Designing a minibinder for a molybdopterin synthase sulfur carrier subunit

The target is the molybdopterin synthase sulfur carrier subunit from Nitrosomonadales: MKIEIVYFGKPRENLNISQETVDVPDESLTLTGLLAWLSLRGELWAQEMNEDRVRCAVNQEFAGLARPLNENDEIAITAHYHGCSEFWINDSRLRPIEPRFRENPCS

The starting binder is: GPTEQEIYDDALEFIKHLLRMKMANNPGLTKAQQVEILESDVRESIELIREGTGVSPANLEKMRQGLMARGMEVIAAHIAAMQ

The predicted pose of the binder on its target:
């Protein structure tokens, strides 16, 4: 089964890959199965393709891990963050979120 | 852990991909339908961020507004290119 994968966020950065077409050996693969198959590539892939650390879209629709995959599907994979970071969204210690993002003057 | 900027930038890039591909694959969508798609994808992304992180409600609202504004720019650019 041939599918296209597009990587975003931490997966893209840490794996140093933005996109690939793969021929997966299982005709009845789910998103869970795809992540497990990609994890076999090595330790870094196993860390990044962890079910708790990614969020996926299948053909541009957010999809759960049980989603069945089909020939020529596009799978978009990005980070699903866990945990908390303290932020200063309007603080000079953080980069601006958007150059044109308007801040609330009364914040 | 991840910074608020990293979370926002990742969400924005992902939403822009989903939106651009949906519009490219469905050239008959109206502007109203494109906006509904954007609103739905932004809502999903904000809920995922809320569920998984400790970003404050005030900062989540700032993220939501930014994602909507930048997504609306993508819609406007798409419509202009179709003219």
């Amino acid at each position: 089964m041939k599918i296209e994968i597009v990587y975003f966020g931490k997966p893209r950065e840490n794996l140093n890959i933005s996109q690939e077409t793969v021929d997966v050996p299982d005709e009845s693969l789910t998103l869970t199965g795809l992540l497990a198959w990609l994890s076999l590539r090595g330790e870094l892939w196993a860390q990044e393709m962890n079910e708790d650390r990614v969020r996926c879209a299948v053909n541009q629709e957010f999809a759960g891990l049980a989603r069945p995959l089909n020939e020529n599907d596009e799978i978009a994979i990005t980070a699903h963050y866990h945990g908390c970071s303290e932020f200063w969204i309007n603080d000079s210690r953080l980069r601006p979120i958007e150059p044109r993002f308007r801040e609330n003057p009364c914040s | 852990g991840p910074t608020e900027q990293e979370i926002y930038d990742d969400a924005l890039e992902f939403i822009k991909h989903l939106l651009r591909m949906k519009m490219a694959n469905n050239p008959g969508l109206t502007k109203a339908q494109q906006v509904e798609i954007l609103e739905s994808d932004v809502r999903e992304s904000i809920e995922l961020i809320r569920e998984g992180t400790g970003v404050s409600p005030a900062n989540l609202e700032k993220m939501r507004q930014g994602l909507m504004a930048r997504g609306m720019e993508v819609i406007a650019a798409h419509i202009a290119a179709m003219q």

Every structure and binding effect here, however plausible, is computed rather than measured.

Problem: The starting binder is the current lead. Its H17 touches target F8 and hydrogen-bonds to target E74. Could H17→F boost predicted binding?

Solution: No, predicted binding drops sharply. F17 meets target V6, F8 and A76, but the binder shifts. Phenylalanine cannot hydrogen-bond to E74, and extra nonpolar contact apparently does not compensate. Like any mutant that fails to improve on the current lead, this one is dropped.

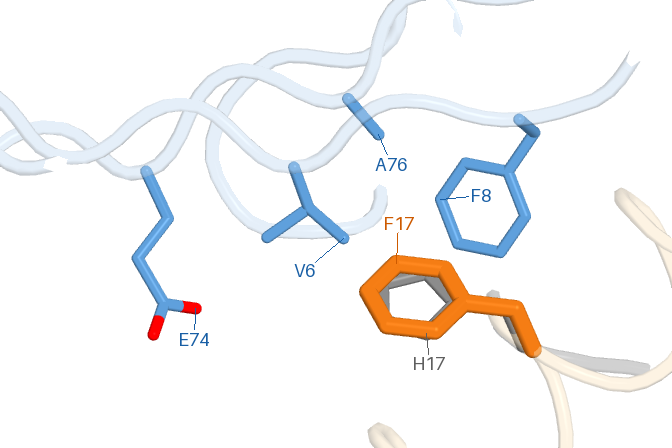
H17→F beside target V6, F8, E74 and A76, with the old side chain gray, the new one orange and target residues blue. Each close-up shows one of several predicted models, with close polar atoms joined by dashes; some don't hold up in repeat predictions, and the text doesn't count them.

Problem: Binder Y8 has no lasting target contact, and binder N59 only grazes target F87 and I89. Would Y8→F/N59→Q be a step backward?

Solution: Yes, predicted binding worsens. Neither new residue engages the target, and the binder settles differently. The contacts offer little explanation.

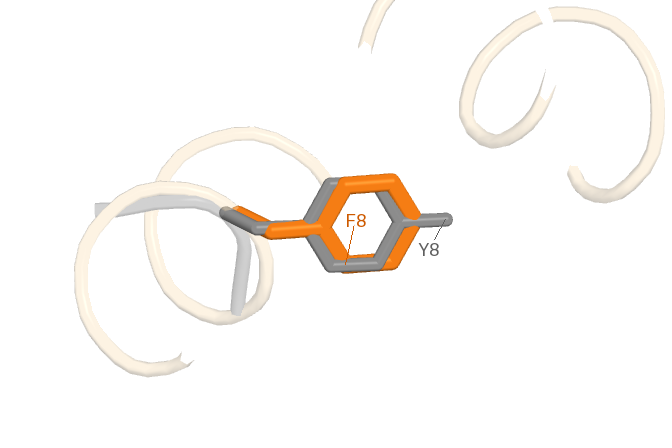
Y8→F, with the old binder laid onto the new pose and no target residue close enough to draw.

Problem: Binder R70, in the third helix, makes no consistent contact with the target. Does R70→K help or hurt?

Solution: It hurts badly in the prediction. K70 keeps the charge and is equally unengaged, yet the binder moves. Direct contacts do not account for the loss.

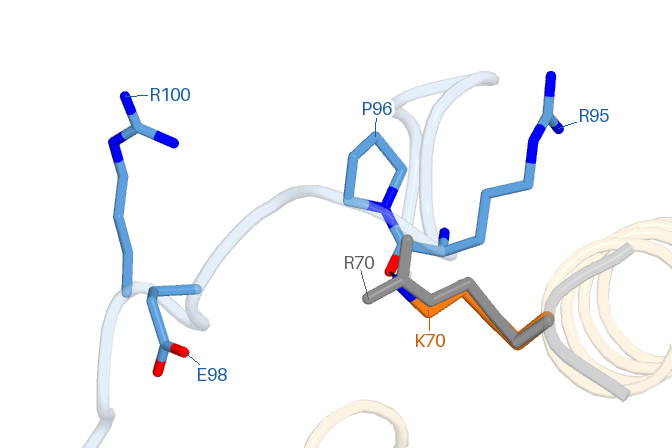
R70→K with target R95, P96, E98 and R100.

Problem: Neither G66 nor E73 of the binder holds on to the target. Could G66→D/E73→T strengthen predicted binding?

Solution: No, computed binding falls steeply. The new residues make no lasting contact, while the binder repositions and loses its links to target G83, S85 and F87. The effect is presumably indirect.

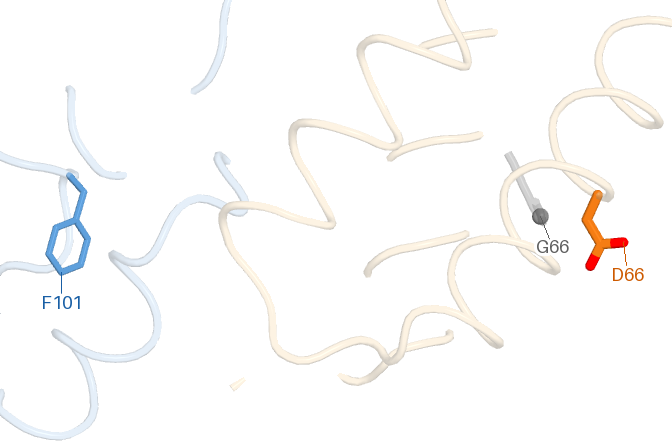
G66→D with target F101.

Problem: Binder P2 rests against target Y81 and forms a backbone hydrogen bond with S85, while binder E6 makes a salt bridge with target K10. Would P2→S/E6→A set the binder back?

Solution: Yes, predicted binding is far worse, and the mutant cannot be placed reliably on the target. Losing proline's rigidity, the charge pair or both could be responsible.

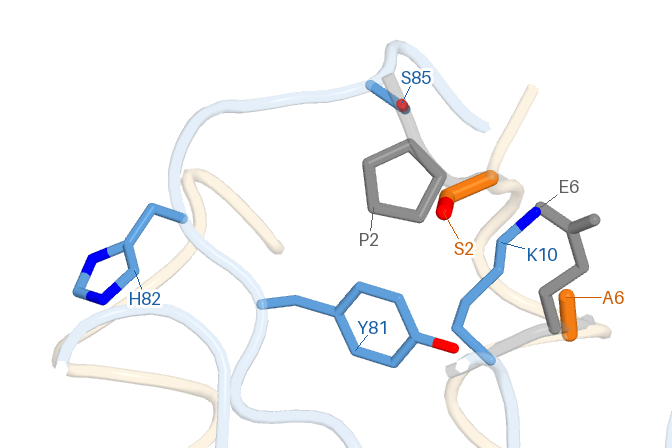
P2→S/E6→A laid onto the earlier design's pose, with target K10, Y81, H82 and S85.

Problem: Binder K31 has no regular target partner, while binder E44 touches target F62 and forms a salt bridge with R55. Does K31→E/E44→H help or hurt?

Solution: It is predicted to help, and this mutant becomes the current lead. E31 remains unengaged, and H44 lies against F62 without the salt bridge. A histidine ring may suit that aromatic neighbor, but either edit could supply the gain.

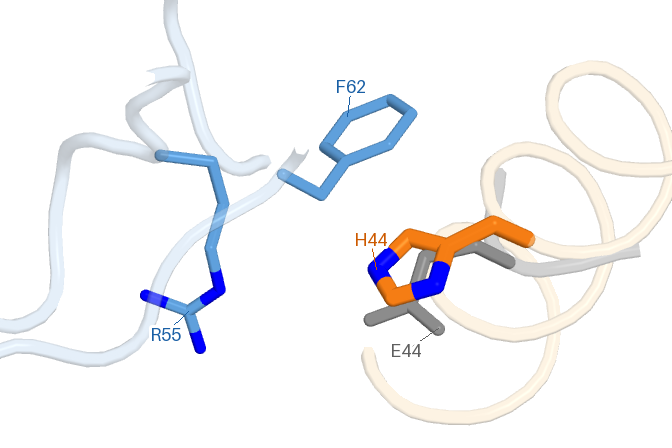
E44→H with target R55 and F62.

Problem: In the current lead, H44 contacts target F62 and N59 contacts target W88. Could H44→E/N59→E tighten modelled binding?

Solution: No, it is predicted to weaken binding. The binder shifts, E44 touches F62 without regaining its salt bridge, and E59 loses hold of W88. This fits a preference for histidine at 44, though the second edit clouds the comparison.

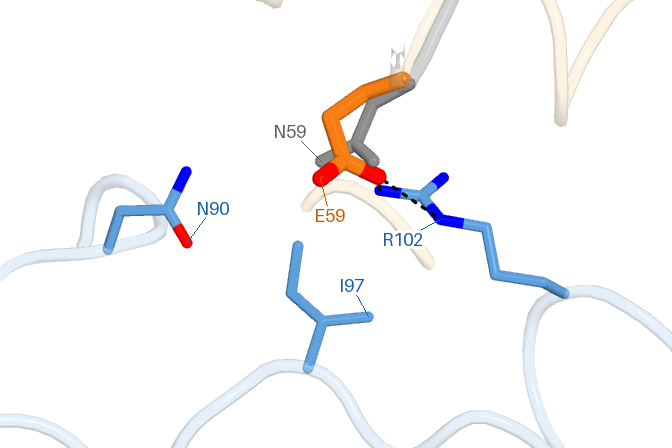
N59→E with target N90, I97 and R102, the old binder laid onto the new pose.

Problem: Binder K22 lies along target Q60, hydrogen-bonds to its backbone and forms a salt bridge with E61. Binder G54, in a loop, has no stable target contact. Would K22→M/G54→A be a step backward?

Solution: Yes, a large one in the prediction, which finds no dependable binding arrangement. Methionine cannot make lysine's polar bonds, and alanine may strain a loop that needs glycine. Either could matter.

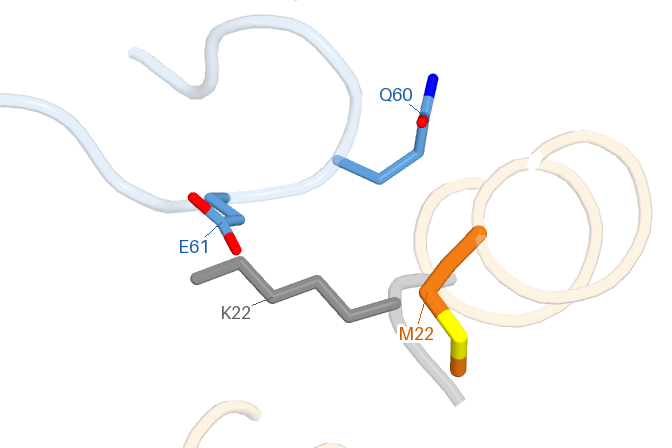
K22→M with target Q60 and E61.

Problem: Binder D41, in the second helix, sits against target F62. Does D41→Y help or hurt?

Solution: It helps predicted binding, and the current lead now carries Y41. The tyrosine touches target F62 and Q60 and hydrogen-bonds to the Q60 backbone, while binder K22 gives up its own bond there. An aromatic ring with a polar tip probably suits this patch better than a short, charged side chain.

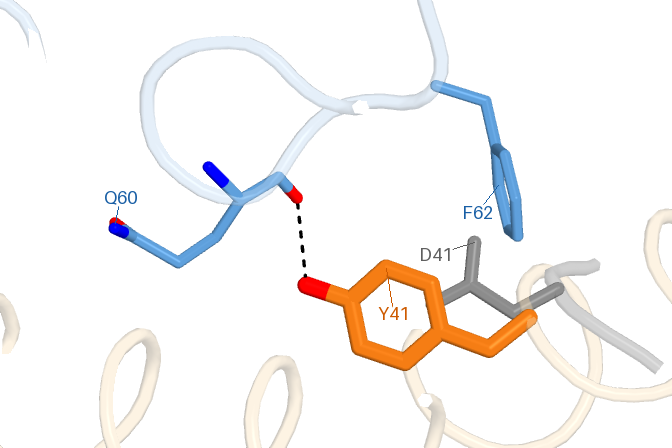
D41→Y with target Q60 and F62.

Problem: Binder D10 touches and hydrogen-bonds to target Y81, and lies near the like charge of target E13. Could D10→S improve computed affinity?

Solution: No, predicted affinity drops sharply. S10 keeps both interactions with Y81, but the binder moves and loses contacts with target G83, C84 and S85. Aspartate may help position the binder in a way that a hydrogen bond alone does not.

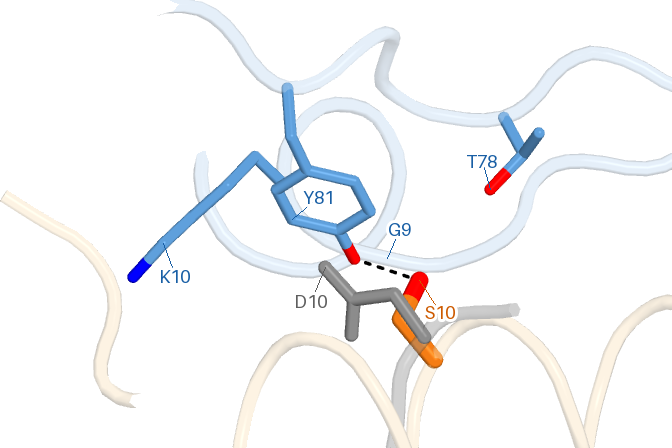
D10→S with target G9, K10, T78 and Y81.

Problem: Binder F14 nestles among target F8, F62, A76 and T78, and binder L48 touches target R55 and H80. Would F14→Q/L48→Y cost the binder ground?

Solution: Yes, modelled binding worsens greatly. The binder shifts, and although Y48 adds a hydrogen bond to H80, Q14 loses F8 and A76. Polar glutamine probably fills this largely nonpolar site poorly, though the edits are not tested separately.

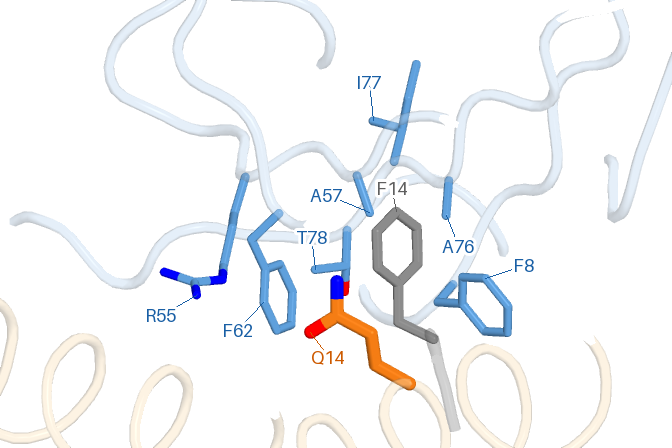
F14→Q with target F8, R55, A57, F62, A76, I77 and T78.

Problem: Binder S45 just brushes target F62, and binder S56 has no persistent contact. Does S45→E/S56→N help or hurt?

Solution: It is expected to hurt. N56 stays unengaged, while E45 lies against target F62, forms a salt bridge with R55 and hydrogen-bonds to Y81. However, binder P2 and E4 lose their contacts, so the new bonds may come at the price of a poorer overall fit.

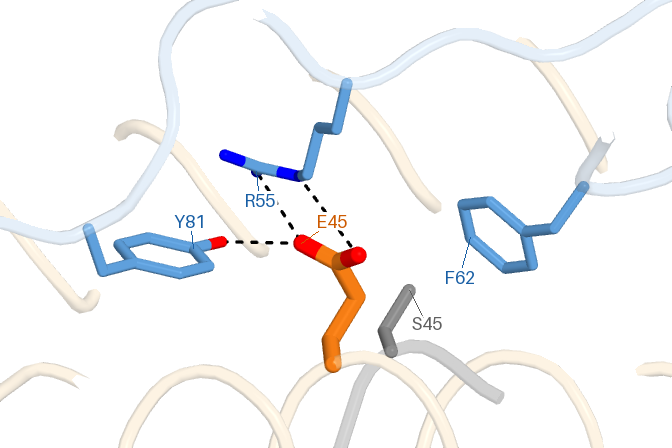
S45→E with target R55, F62 and Y81.

Problem: Binder E13 touches target F8 and forms a salt bridge with R12, while binder H44 touches target F62. Could E13→Y/H44→V boost predicted binding?

Solution: No, it is predicted to reduce binding greatly. Y13 and V44 still reach F8 and F62, but the salt bridge disappears and the binder slips from target C84 and S85. The lost charge pair is a plausible cause, as is the lost histidine.

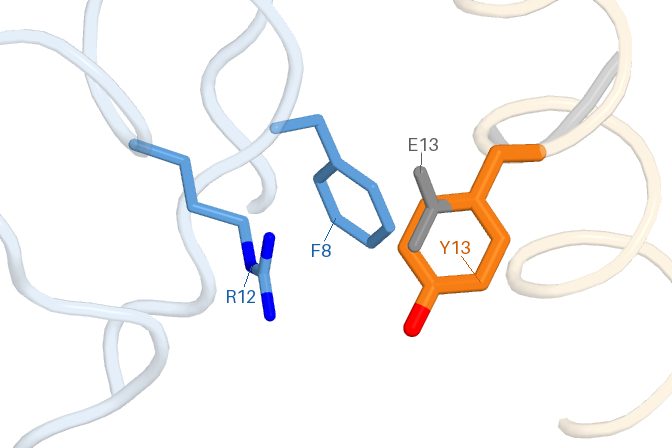
E13→Y with target F8 and R12.

Problem: Binder F14 contacts target F8, F62, A76 and T78, and binder M21 leans on target Q60. Would F14→L/M21→K be a step backward?

Solution: Yes, predicted binding worsens. In a shifted arrangement, K21 gains a salt bridge with target E74, while L14 no longer reaches A76. Both replacements for F14 lose that contact, suggesting that the site favors a large ring, although each comes with another edit.

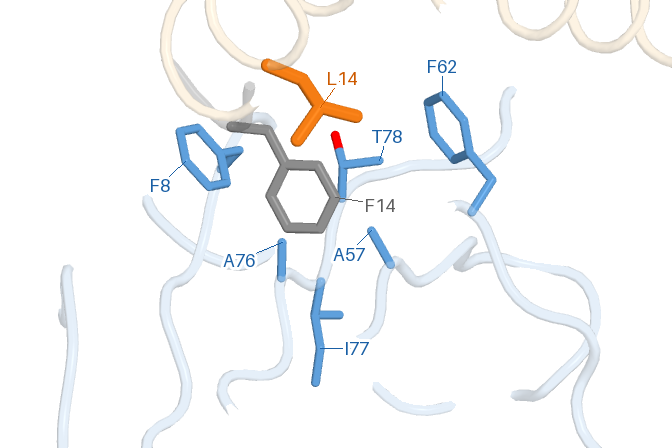
F14→L with target F8, A57, F62, A76, I77 and T78.

Problem: Binder E4 touches target C84. Binder Y41 touches target Q60 and F62 and hydrogen-bonds to the Q60 backbone. Does E4→P/Y41→F help or hurt?

Solution: It hurts in the model. The binder moves, with P4 and F41 keeping the same neighbors, but F41 lacks the hydroxyl needed for the hydrogen bond. That bond may matter, or proline may disturb the start of the helix.

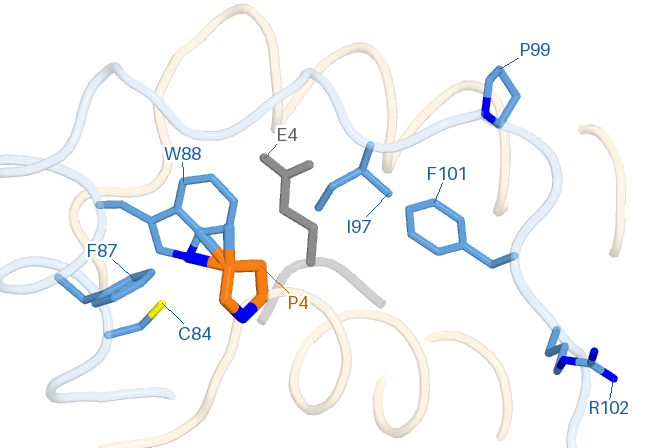
E4→P with target C84, F87, W88, I97, P99, F101 and R102.

Problem: Binder D10 hydrogen-bonds to target Y81, close to target E13. Could D10→P strengthen modelled binding?

Solution: No, binding is expected to weaken a great deal. P10 trades Y81 for target G9, and the displaced binder loses contacts with C84 and S85. Proline cannot make aspartate's hydrogen bond and probably distorts the first helix.

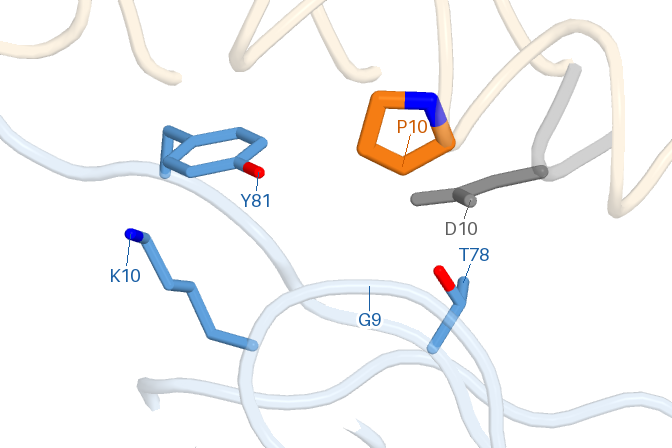
D10→P with target G9, K10, T78 and Y81.

Problem: In the current lead, E6 only skims target Y81, and M21 rests against target Q60. Would E6→L/M21→Q set the binder back?

Solution: No, the prediction is more like standing still, so the current lead stays. L6 sits more firmly against Y81 and Q21 keeps Q60, while binder P2 and E4 let go of target S85 and C84. Both edited positions seem tolerant, unless their effects cancel.

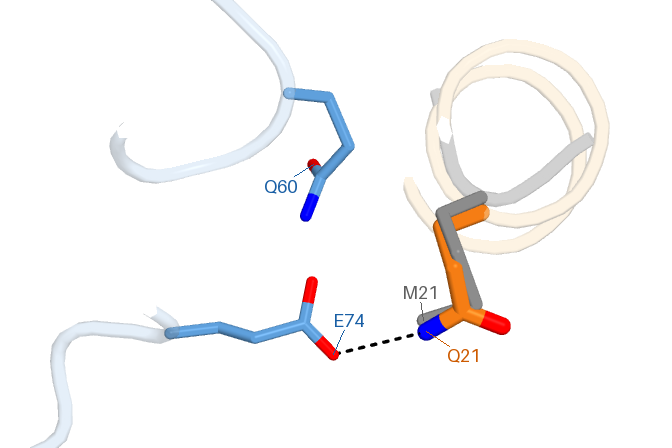
M21→Q with target Q60 and E74.

Problem: Binder D10 touches and hydrogen-bonds to target Y81, with target E13 nearby. Does D10→Y help or hurt?

Solution: It hurts predicted binding severely. Y10 touches target G9, K10, E13 and Y81 and hydrogen-bonds to E13, but binder P2 and E4 are dislodged. Serine, proline and tyrosine all move the binder and fare far worse, suggesting that aspartate's particular shape and charge suit this spot.

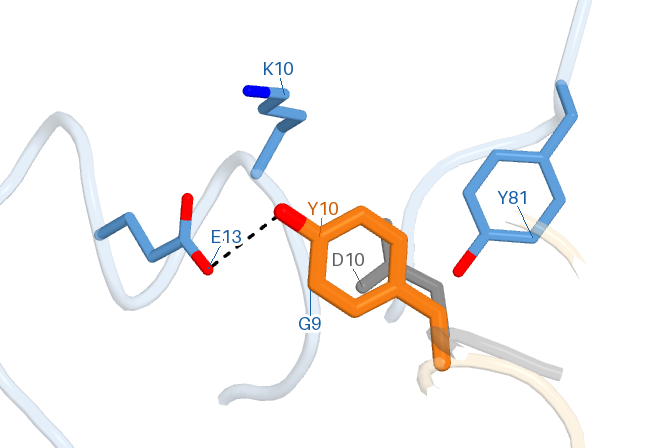
D10→Y with target G9, K10, E13 and Y81.

The best design carries K31→E/D41→Y/E44→H. It has a confidently modelled interface and is predicted to bind far better than the starting binder: GPTEQEIYDDALEFIKHLLRMKMANNPGLTEAQQVEILESYVRHSIELIREGTGVSPANLEKMRQGLMARGMEVIAAHIAAMQ

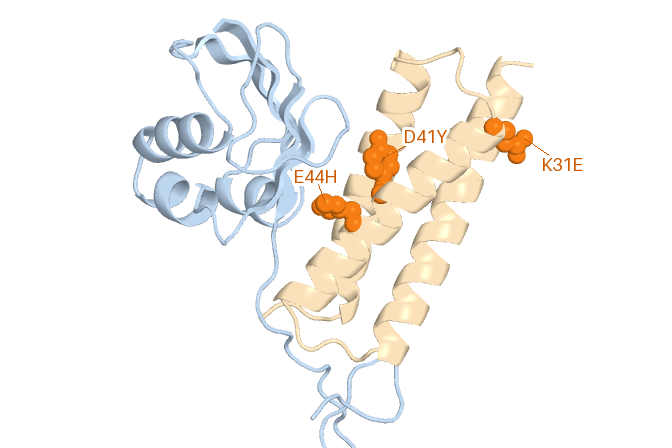
The final complex, with the target pale blue, the binder pale orange and side chains that differ from the start as orange spheres.

For this target, the predictions favor nonpolar and aromatic contact around its F8 and F62, bordered by well-placed polar groups. The clearest preferences, from single edits, are binder Y41 against target F62 and the Q60 backbone, binder H17 bonding to target E74, and binder D10 beside target Y81. Paired edits suggest, less firmly, a large ring at binder position 14, histidine at 44, an acid at 13 for target R12, lysine at 22 for target E61, and proline at 2 beside target Y81 and S85.

The predictions discourage trading these polar partners for nonpolar side chains, shrinking F14, or replacing D10 just because a like charge is near. An added salt bridge or hydrogen bond is no guarantee of a gain when the binder shifts, and even a residue with no lasting target contact, such as binder R70, may be costly to change.